Mutating a minibinder against ribosomal protein bL21

The starting design is a 74-residue helical minibinder that lays its first two helices against bL21, a protein of the large subunit of the bacterial ribosome. All structures and binding outcomes here are computed predictions, not experimental measurements.

Target sequence: MLAVIATGGKQYLVKNGEVLKIEKLEVVAGDKVNFDKVLLMADDDGSNAKVGTPYLDGVKVEANVVRQGKNRTLRVEKFKRKVRYHKVHGQRQRFTEVKFA

Starting design: DESEEILRVIVRLNRFVARQLLDGGKKKKKKAKRALKNILKAIREVVEENASPSDKREMLRAVDRFEERVDRMQ

Folding the sequences together gives this model.
């Protein structure tokens, strides 16, 4: 299965068995999550593709929550020189890691 | 006008999918190209069915140009 889902203002191309970090959801590890904003659904080779206008009705993609976490920010090195900036920086983007099928 | 916005989203979707599939590595490019061409066929059908006559040609030519670029990828 190939699918494109929309969540957290972003789009993600997902495949069966894929582990992916997405915009944070309020869930806990071990939960199941259903994504109902599906833009595209197809077989692994792209056959039988269905395209939403903009979302496919009655289609959901399920994933299991692996963990919550924070990304490393790429700006950490630059902020070492800005004392006033340290109070705000280190704002690491939070993510939810999920596994599809 | 509503159909125009939907179709612009679909064209953007196609570009997004192409980028994601083709960045997957050299050995998978042939499989990715096949998958993308199948998806382009579905997108073309949605454009043909839903686009207004005035915009349909432009959108179909955009899909055709994108398919040509996919065909040239090694």
């Amino acid at each position: 299965m190939l699918a494109v889902i929309a969540t957290g203002g972003k789009q993600y191309l997902v495949k069966n068995g894929e582990v992916l970090k997405i915009e944070k959801l309020e869930v806990v590890a071990g939960d199941k999550v259903n994504f109902d904003k599906v833009l595209l659904m197809a077989d692994d080779d792209g056959s039988n593709a269905k395209v939403g206008t903009p979302y496919l009705d009655g289609v959901k993609v399920e994933a299991n929550v692996v963990r919550q976490g924070k990304n490393r920010t790429l700006r950490v090195e630059k902020f070492k020189r800005k004392v006033r900036y340290h109070k705000v920086h280190g704002q690491r983007q939070r993510f939810t890691e999920v596994k599809f099928a | 006008d509503e159909s125009e916005e939907i179709l612009r989203v679909i064209v953007r979707l196609n570009r997004f999918v192409a980028r994601q599939l083709l960045d997957g590595g050299k050995k998978k490019k042939k499989k990715a190209k096949r998958a993308l061409k199948n998806i382009l066929k579905a997108i073309r059908e949605v454009v043909e069915e839903n686009a207004s006559p005035s915009d349909k040609r432009e959108m179909l030519r955009a899909v055709d140009r994108f398919e040509e670029r996919v065909d040239r990828m090694q």

Target residues are always labelled as such; all others belong to the binder. On helix 1, Leu13, Phe16, Gln20 and Leu21 cover a largely hydrophobic strand surface formed by target Val4, Gln11, Tyr12, Leu13, Leu39 and Leu40, while Ile6 and Ile10 meet the loop around target Thr53. Helix 2 follows that loop from target Asp45 to Val51 and rests its Ile39 on target Leu40. This design is the current lead at the outset.

Trial 1. Alanine 42 to glutamine changes a helix 2 residue that sits against target Ala49. The mutation is predicted to be severely damaging. The binder no longer has a reliable placement, probably because glutamine needs more room than this close approach to the loop allows.

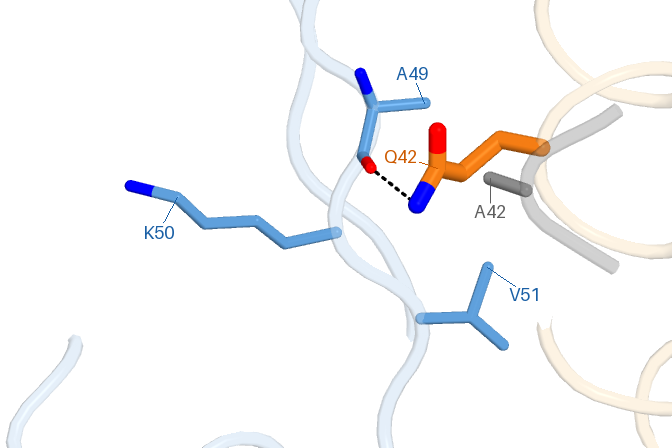
Alanine 42 to glutamine beside target Ala49, Lys50 and Val51, with the old side chain gray, the new one orange and target residues blue. Here and below, any dashes link polar atoms that lie close in one sampled model; the text follows the consensus of the predictions, so the two can differ.

Trial 2. Isoleucine 10 to glutamate is paired with asparagine 38 to tyrosine. Ile10 touches target Val51 and Thr53, while Asn38 hydrogen-bonds to the backbone of target Asp45 and lies against target Gly46. Predicted affinity is much lower, and no dependable binding mode emerges. A charge beside a hydrophobic residue or the loss of the hydrogen bond could each be responsible.

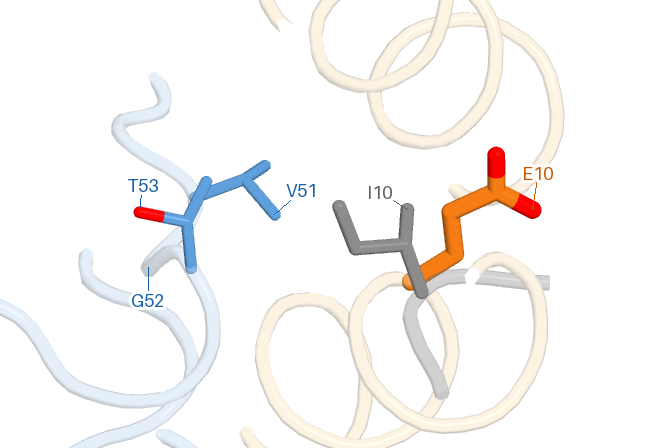
Isoleucine 10 to glutamate, with target Val51, Gly52 and Thr53.

Trial 3. The mutations are valine 9 to aspartate, glutamine 20 to arginine and valine 46 to alanine. Val9 grazes target Leu39 and Pro54, Gln20 rests on target Leu13, and Val46 brushes target Val51 and Thr53. The predicted effect is negative. The binder's position becomes uncertain; aspartate facing a nonpolar surface is a plausible cause, though it is not tested alone.

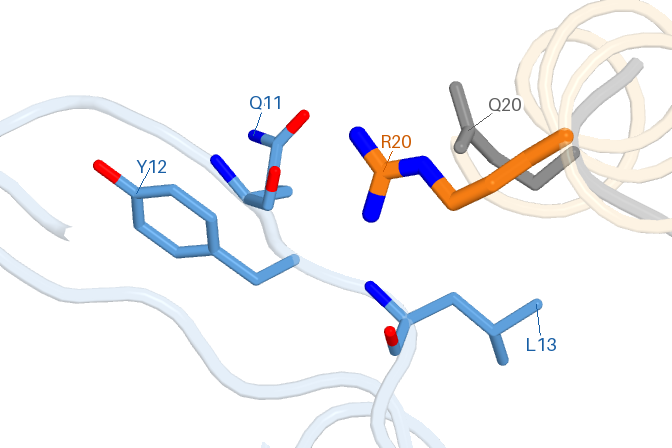
Glutamine 20 to arginine, with target Gln11, Tyr12 and Leu13.

Trial 4. Valine 9 to methionine lengthens the side chain that just reaches target Leu39 and Pro54. It is predicted to be tolerated, and the starting design remains the current lead. Met9 settles against target Val4 and Leu39, and its backbone hydrogen-bonds to target Gln11. A flexible hydrophobic residue seems to fit, although the added contacts bring no clear gain.

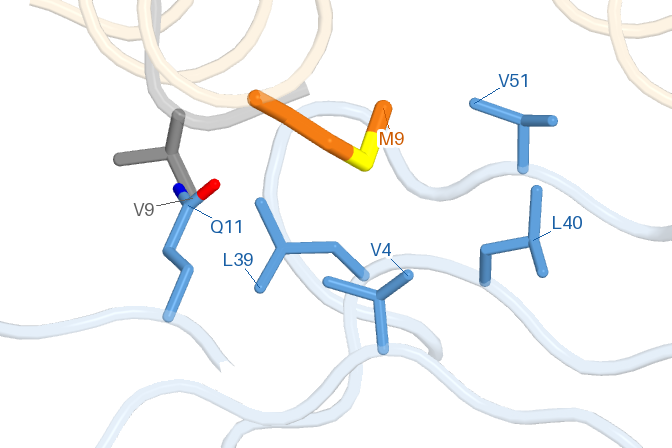
Valine 9 to methionine among target Val4, Gln11, Leu39 and Leu40.

Trial 5. Isoleucine 6 to threonine, asparagine 38 to leucine and alanine 42 to isoleucine come together. The old residues contact target Thr53, Asp45 and Gly46, and Ala49, respectively. The set is predicted to be highly damaging, and the model cannot place the binder with confidence. Leucine cannot make asparagine's side-chain hydrogen bond and isoleucine may crowd target Ala49, but the effects cannot be separated.

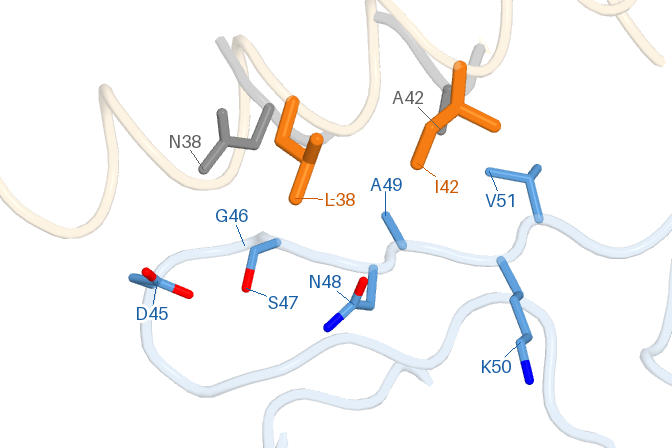
Asparagine 38 to leucine and alanine 42 to isoleucine, along target Asp45 to Val51.

Trial 6. Isoleucine 10 to valine shortens a side chain lying on target Val51 and Thr53. Predicted affinity is essentially unchanged, and the mutation is not kept. Val10 has no lasting contact with the target, which suggests that the packing of Ile10 contributes little.

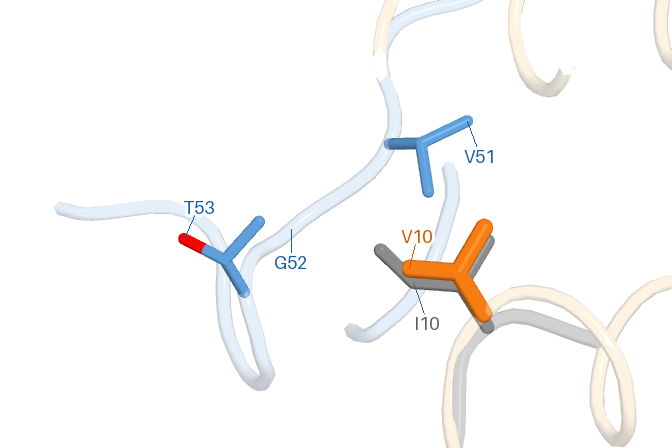
Isoleucine 10 to valine, with target Val51, Gly52 and Thr53.

Trial 7. Glutamate 2 to tyrosine and arginine 12 to threonine replace two helix 1 residues that make no consistent target contact. The pair is predicted to be strongly advantageous, and this variant becomes the current lead. Tyr2 lies against target Thr53 and Pro54, while Thr12 hydrogen-bonds to target Gln11 and packs along target Gln11, Tyr12 and Leu13. The binder also shifts: Glu5 gains hydrogen bonds to target Gln11 and contact with target Pro54, while Ile6, Ile10 and Leu13 lose their packing against target Thr53, Val51 and Val4, respectively. An aromatic ring suits proline, and a short polar residue may let the helix approach the strand, so either mutation or both could explain the gain.

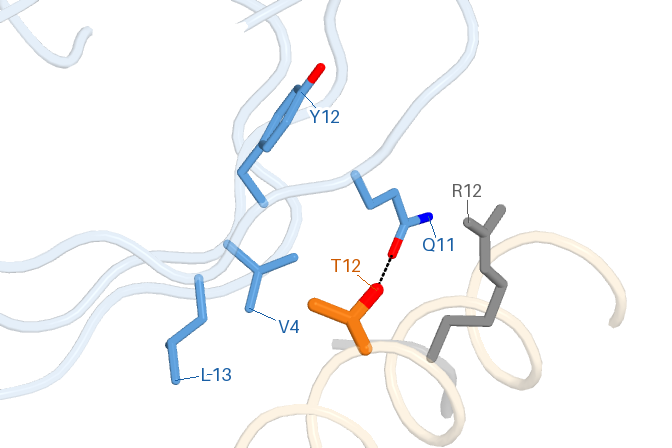
Arginine 12 to threonine, with target Val4, Gln11, Tyr12 and Leu13.

Trial 8. The mutations are isoleucine 6 to arginine, valine 9 to isoleucine and alanine 42 to isoleucine. In the current lead, Ile6 skims target Val51 and Gly52, Val9 contacts target Val4 and Leu39 with a backbone hydrogen bond to target Gln11, and Ala42 meets target Ala49. Predicted affinity is far lower, with no well-defined complex. Every variant that enlarges Ala42 has fared badly, which points to crowding, though the other mutations may contribute.

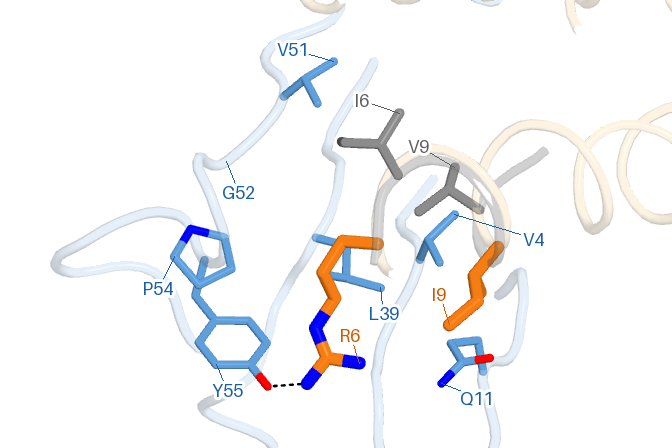
Valine 9 to isoleucine and isoleucine 6 to arginine, with target Val4, Gln11, Leu39, Val51 and Gly52.

Trial 9. Valine 63 to isoleucine alters a helix 3 residue outside the interface. The predicted effect is neutral, and the current lead stands. Ile63 also stays clear of the target, which probably explains the result, although Ile43 picks up contact with target Val51.

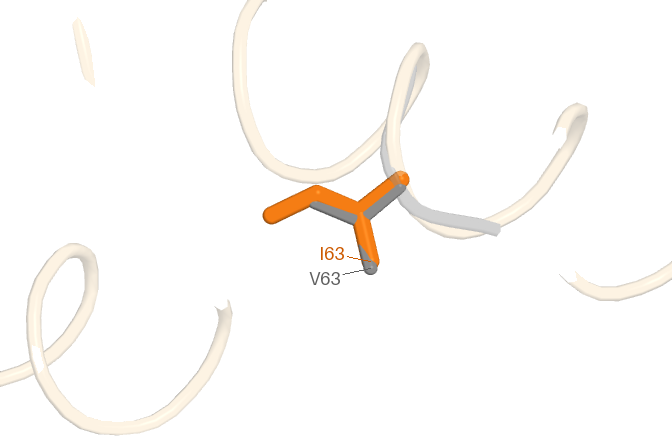
Valine 63 to isoleucine, with no target residue near enough to draw.

Trial 10. Alanine 35 to leucine enlarges a helix 2 residue next to target Asp45. It is predicted to be tolerated but is not carried forward. Leu35 keeps that contact and also reaches target Leu2, so there appears to be room here for a larger side chain.

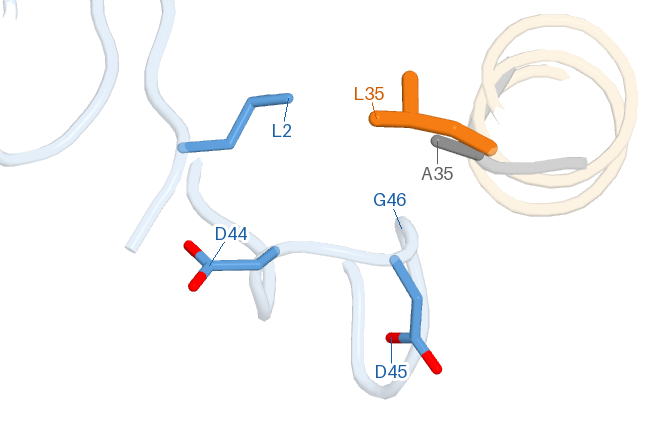
Alanine 35 to leucine, with target Leu2, Asp44, Asp45 and Gly46.

Trial 11. Arginine 8 to tryptophan and arginine 34 to tryptophan replace residues that lightly touch target Gln11 and Asp45, respectively. Predicted affinity is lower. Trp8 leans on target Gln11, while Trp34 still only grazes target Asp45. These contacts do not explain the loss, though removing a positive charge near the acidic loop may matter.

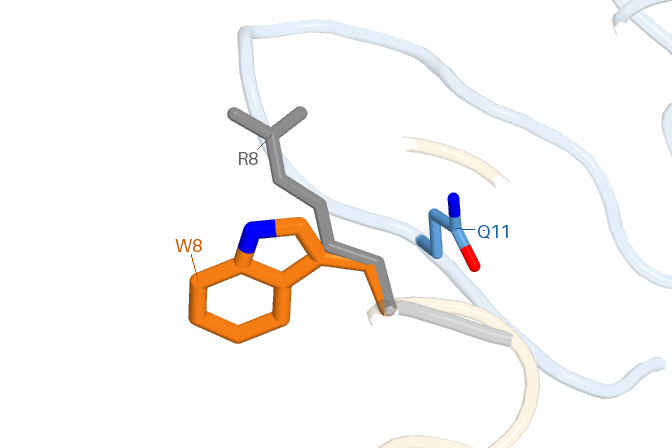
Arginine 8 to tryptophan beside target Gln11.

Trial 12. Valine 9 to methionine joins lysine 31 to alanine and alanine 35 to methionine. Val9 rests on target Val4 and Leu39, Lys31 has no regular target partner, and Ala35 touches target Asp45. The predicted effect is positive, and all three enter the current lead. Met9 extends its packing to target Leu40 and keeps the backbone hydrogen bond to target Gln11, while Met35 adds target Leu2. Thr12 loses its hydrogen bond to target Gln11 and its contact with target Leu13. Fuller coverage of the hydrophobic strands is a likely reason, but no single mutation can take the credit: Met9 alone is neutral in the starting design, as is reaching target Leu2 in trial 10.

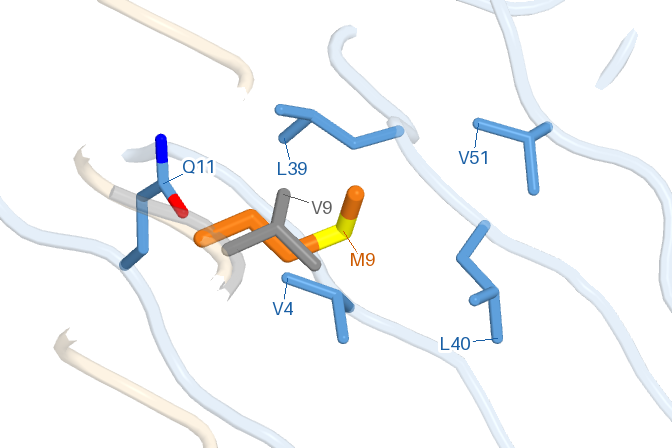
Valine 9 to methionine, with target Val4, Gln11, Leu39, Leu40 and Val51.

Trial 13. Phenylalanine 16 to methionine exchanges the ring that lies on target Leu13 for a flexible chain. The predicted effect is strongly negative. Met16 still touches target Leu13, but Thr12 loses contact with target Tyr12. The broad, rigid ring may hold helix 1 against this strand in a way methionine cannot.

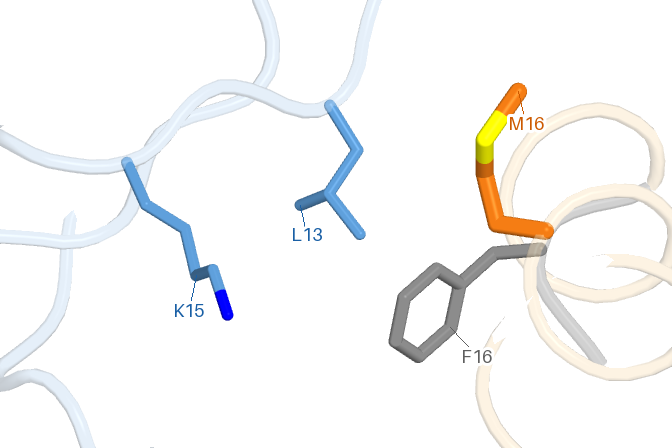
Phenylalanine 16 to methionine, with target Leu13 and Lys15.

Trial 14. Tyrosine 2 to arginine changes the residue covering target Thr53 and Pro54. Predicted affinity stays about level, and Tyr2 is retained. Arg2 contacts only target Pro54; its long aliphatic stem may stand in for the ring.

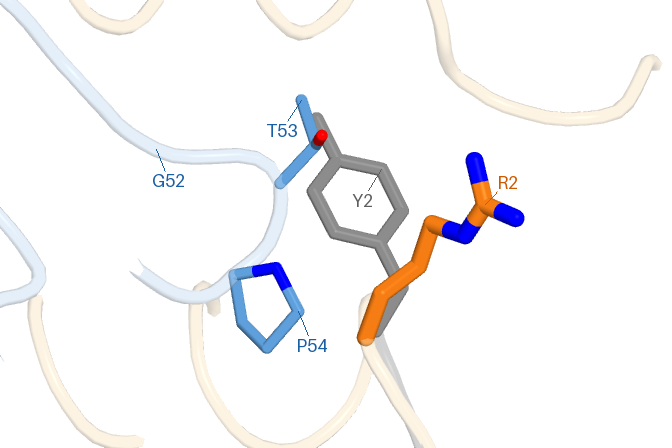
Tyrosine 2 to arginine, with target Gly52, Thr53 and Pro54.

Trial 15. Valine 46 to serine alters a helix 2 residue that now sits against target Val51. Predicted affinity is higher, and the variant becomes the current lead. Ser46 keeps that contact, while Tyr2 moves off target Pro54. The contacts offer no clear explanation, though a smaller, polar side chain may sit more easily beside the loop.

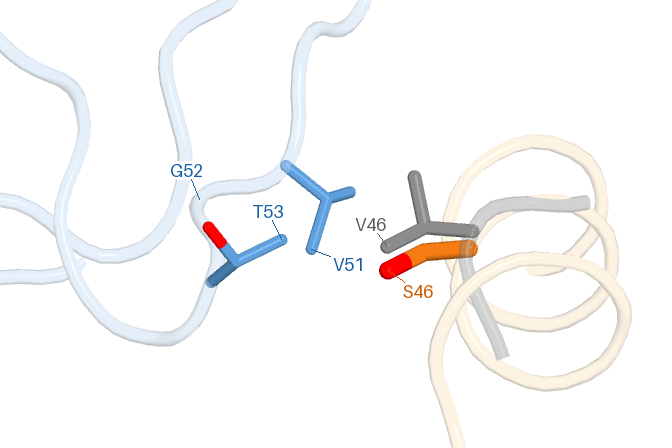
Valine 46 to serine, with target Val51, Gly52 and Thr53.

Trial 16. Tyrosine 2 to phenylalanine, leucine 13 to methionine and phenylalanine 16 to methionine are combined. Tyr2 touches target Thr53, and the binder's Leu13 and Phe16 both meet target Leu13. The combination is predicted to be damaging. Phe2 and Met16 keep their partners, but Met13 only brushes target Val4, and Thr12 loses its packing against target Gln11 and Tyr12. Loss of the Phe16 ring is the likeliest cause, given trial 13, although the other mutations may play a part.

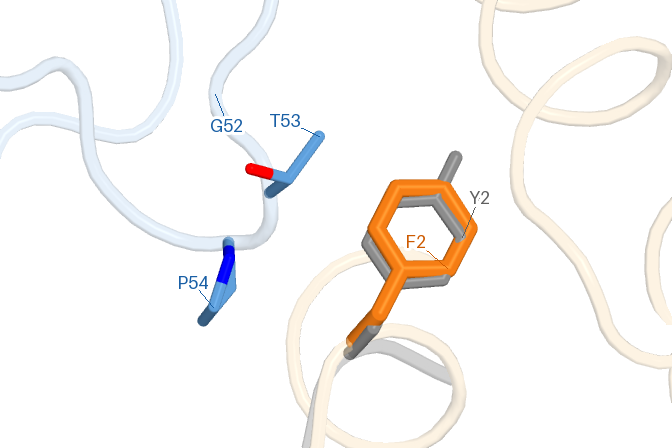
Tyrosine 2 to phenylalanine, with target Gly52, Thr53 and Pro54.

The best design is the one from trial 15, carrying Tyr2, Met9, Thr12, Ala31, Met35 and Ser46. Its predicted affinity is much higher than that of the starting design, and its interface is modelled with confidence.

Final design: DYSEEILRMIVTLNRFVARQLLDGGKKKKKAAKRMLKNILKAIRESVEENASPSDKREMLRAVDRFEERVDRMQ

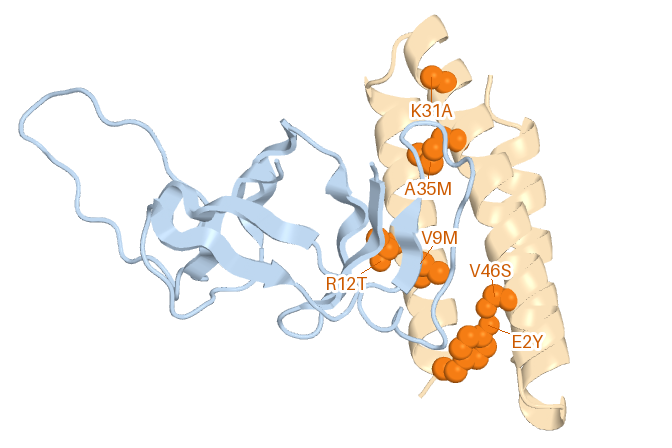
The whole final complex, with the target pale blue, the binder pale orange and side chains that differ from the start as orange spheres.

The predictions favor a binder that covers this target's hydrophobic strands with nonpolar side chains. Met9 lies on target Val4, Leu39 and Leu40, while Met35, Ile39 and Ile43 between them cover target Leu2 and Leu40. The binder's Leu13 and Phe16 meet target Leu13, and at position 16 the aromatic ring is strongly preferred over methionine.

Around that core, the favored designs use polar or small residues. Glu5 hydrogen-bonds to target Gln11 and Tyr55, Thr12 fits against target Gln11 and Tyr12, and Asn38 hydrogen-bonds to the backbone of target Asp45. Along the loop, Ala42 faces target Ala49, Ser46 faces target Val51, and Tyr2 and Asn50 touch target Thr53, with arginine also accepted at position 2.

The predictions argue most clearly against enlarging Ala42 or giving up the Phe16 ring. On weaker evidence, from combined mutations only, they also disfavor acidic residues at positions 9 and 10, replacing Asn38, and exchanging Arg8 and Arg34 for tryptophan.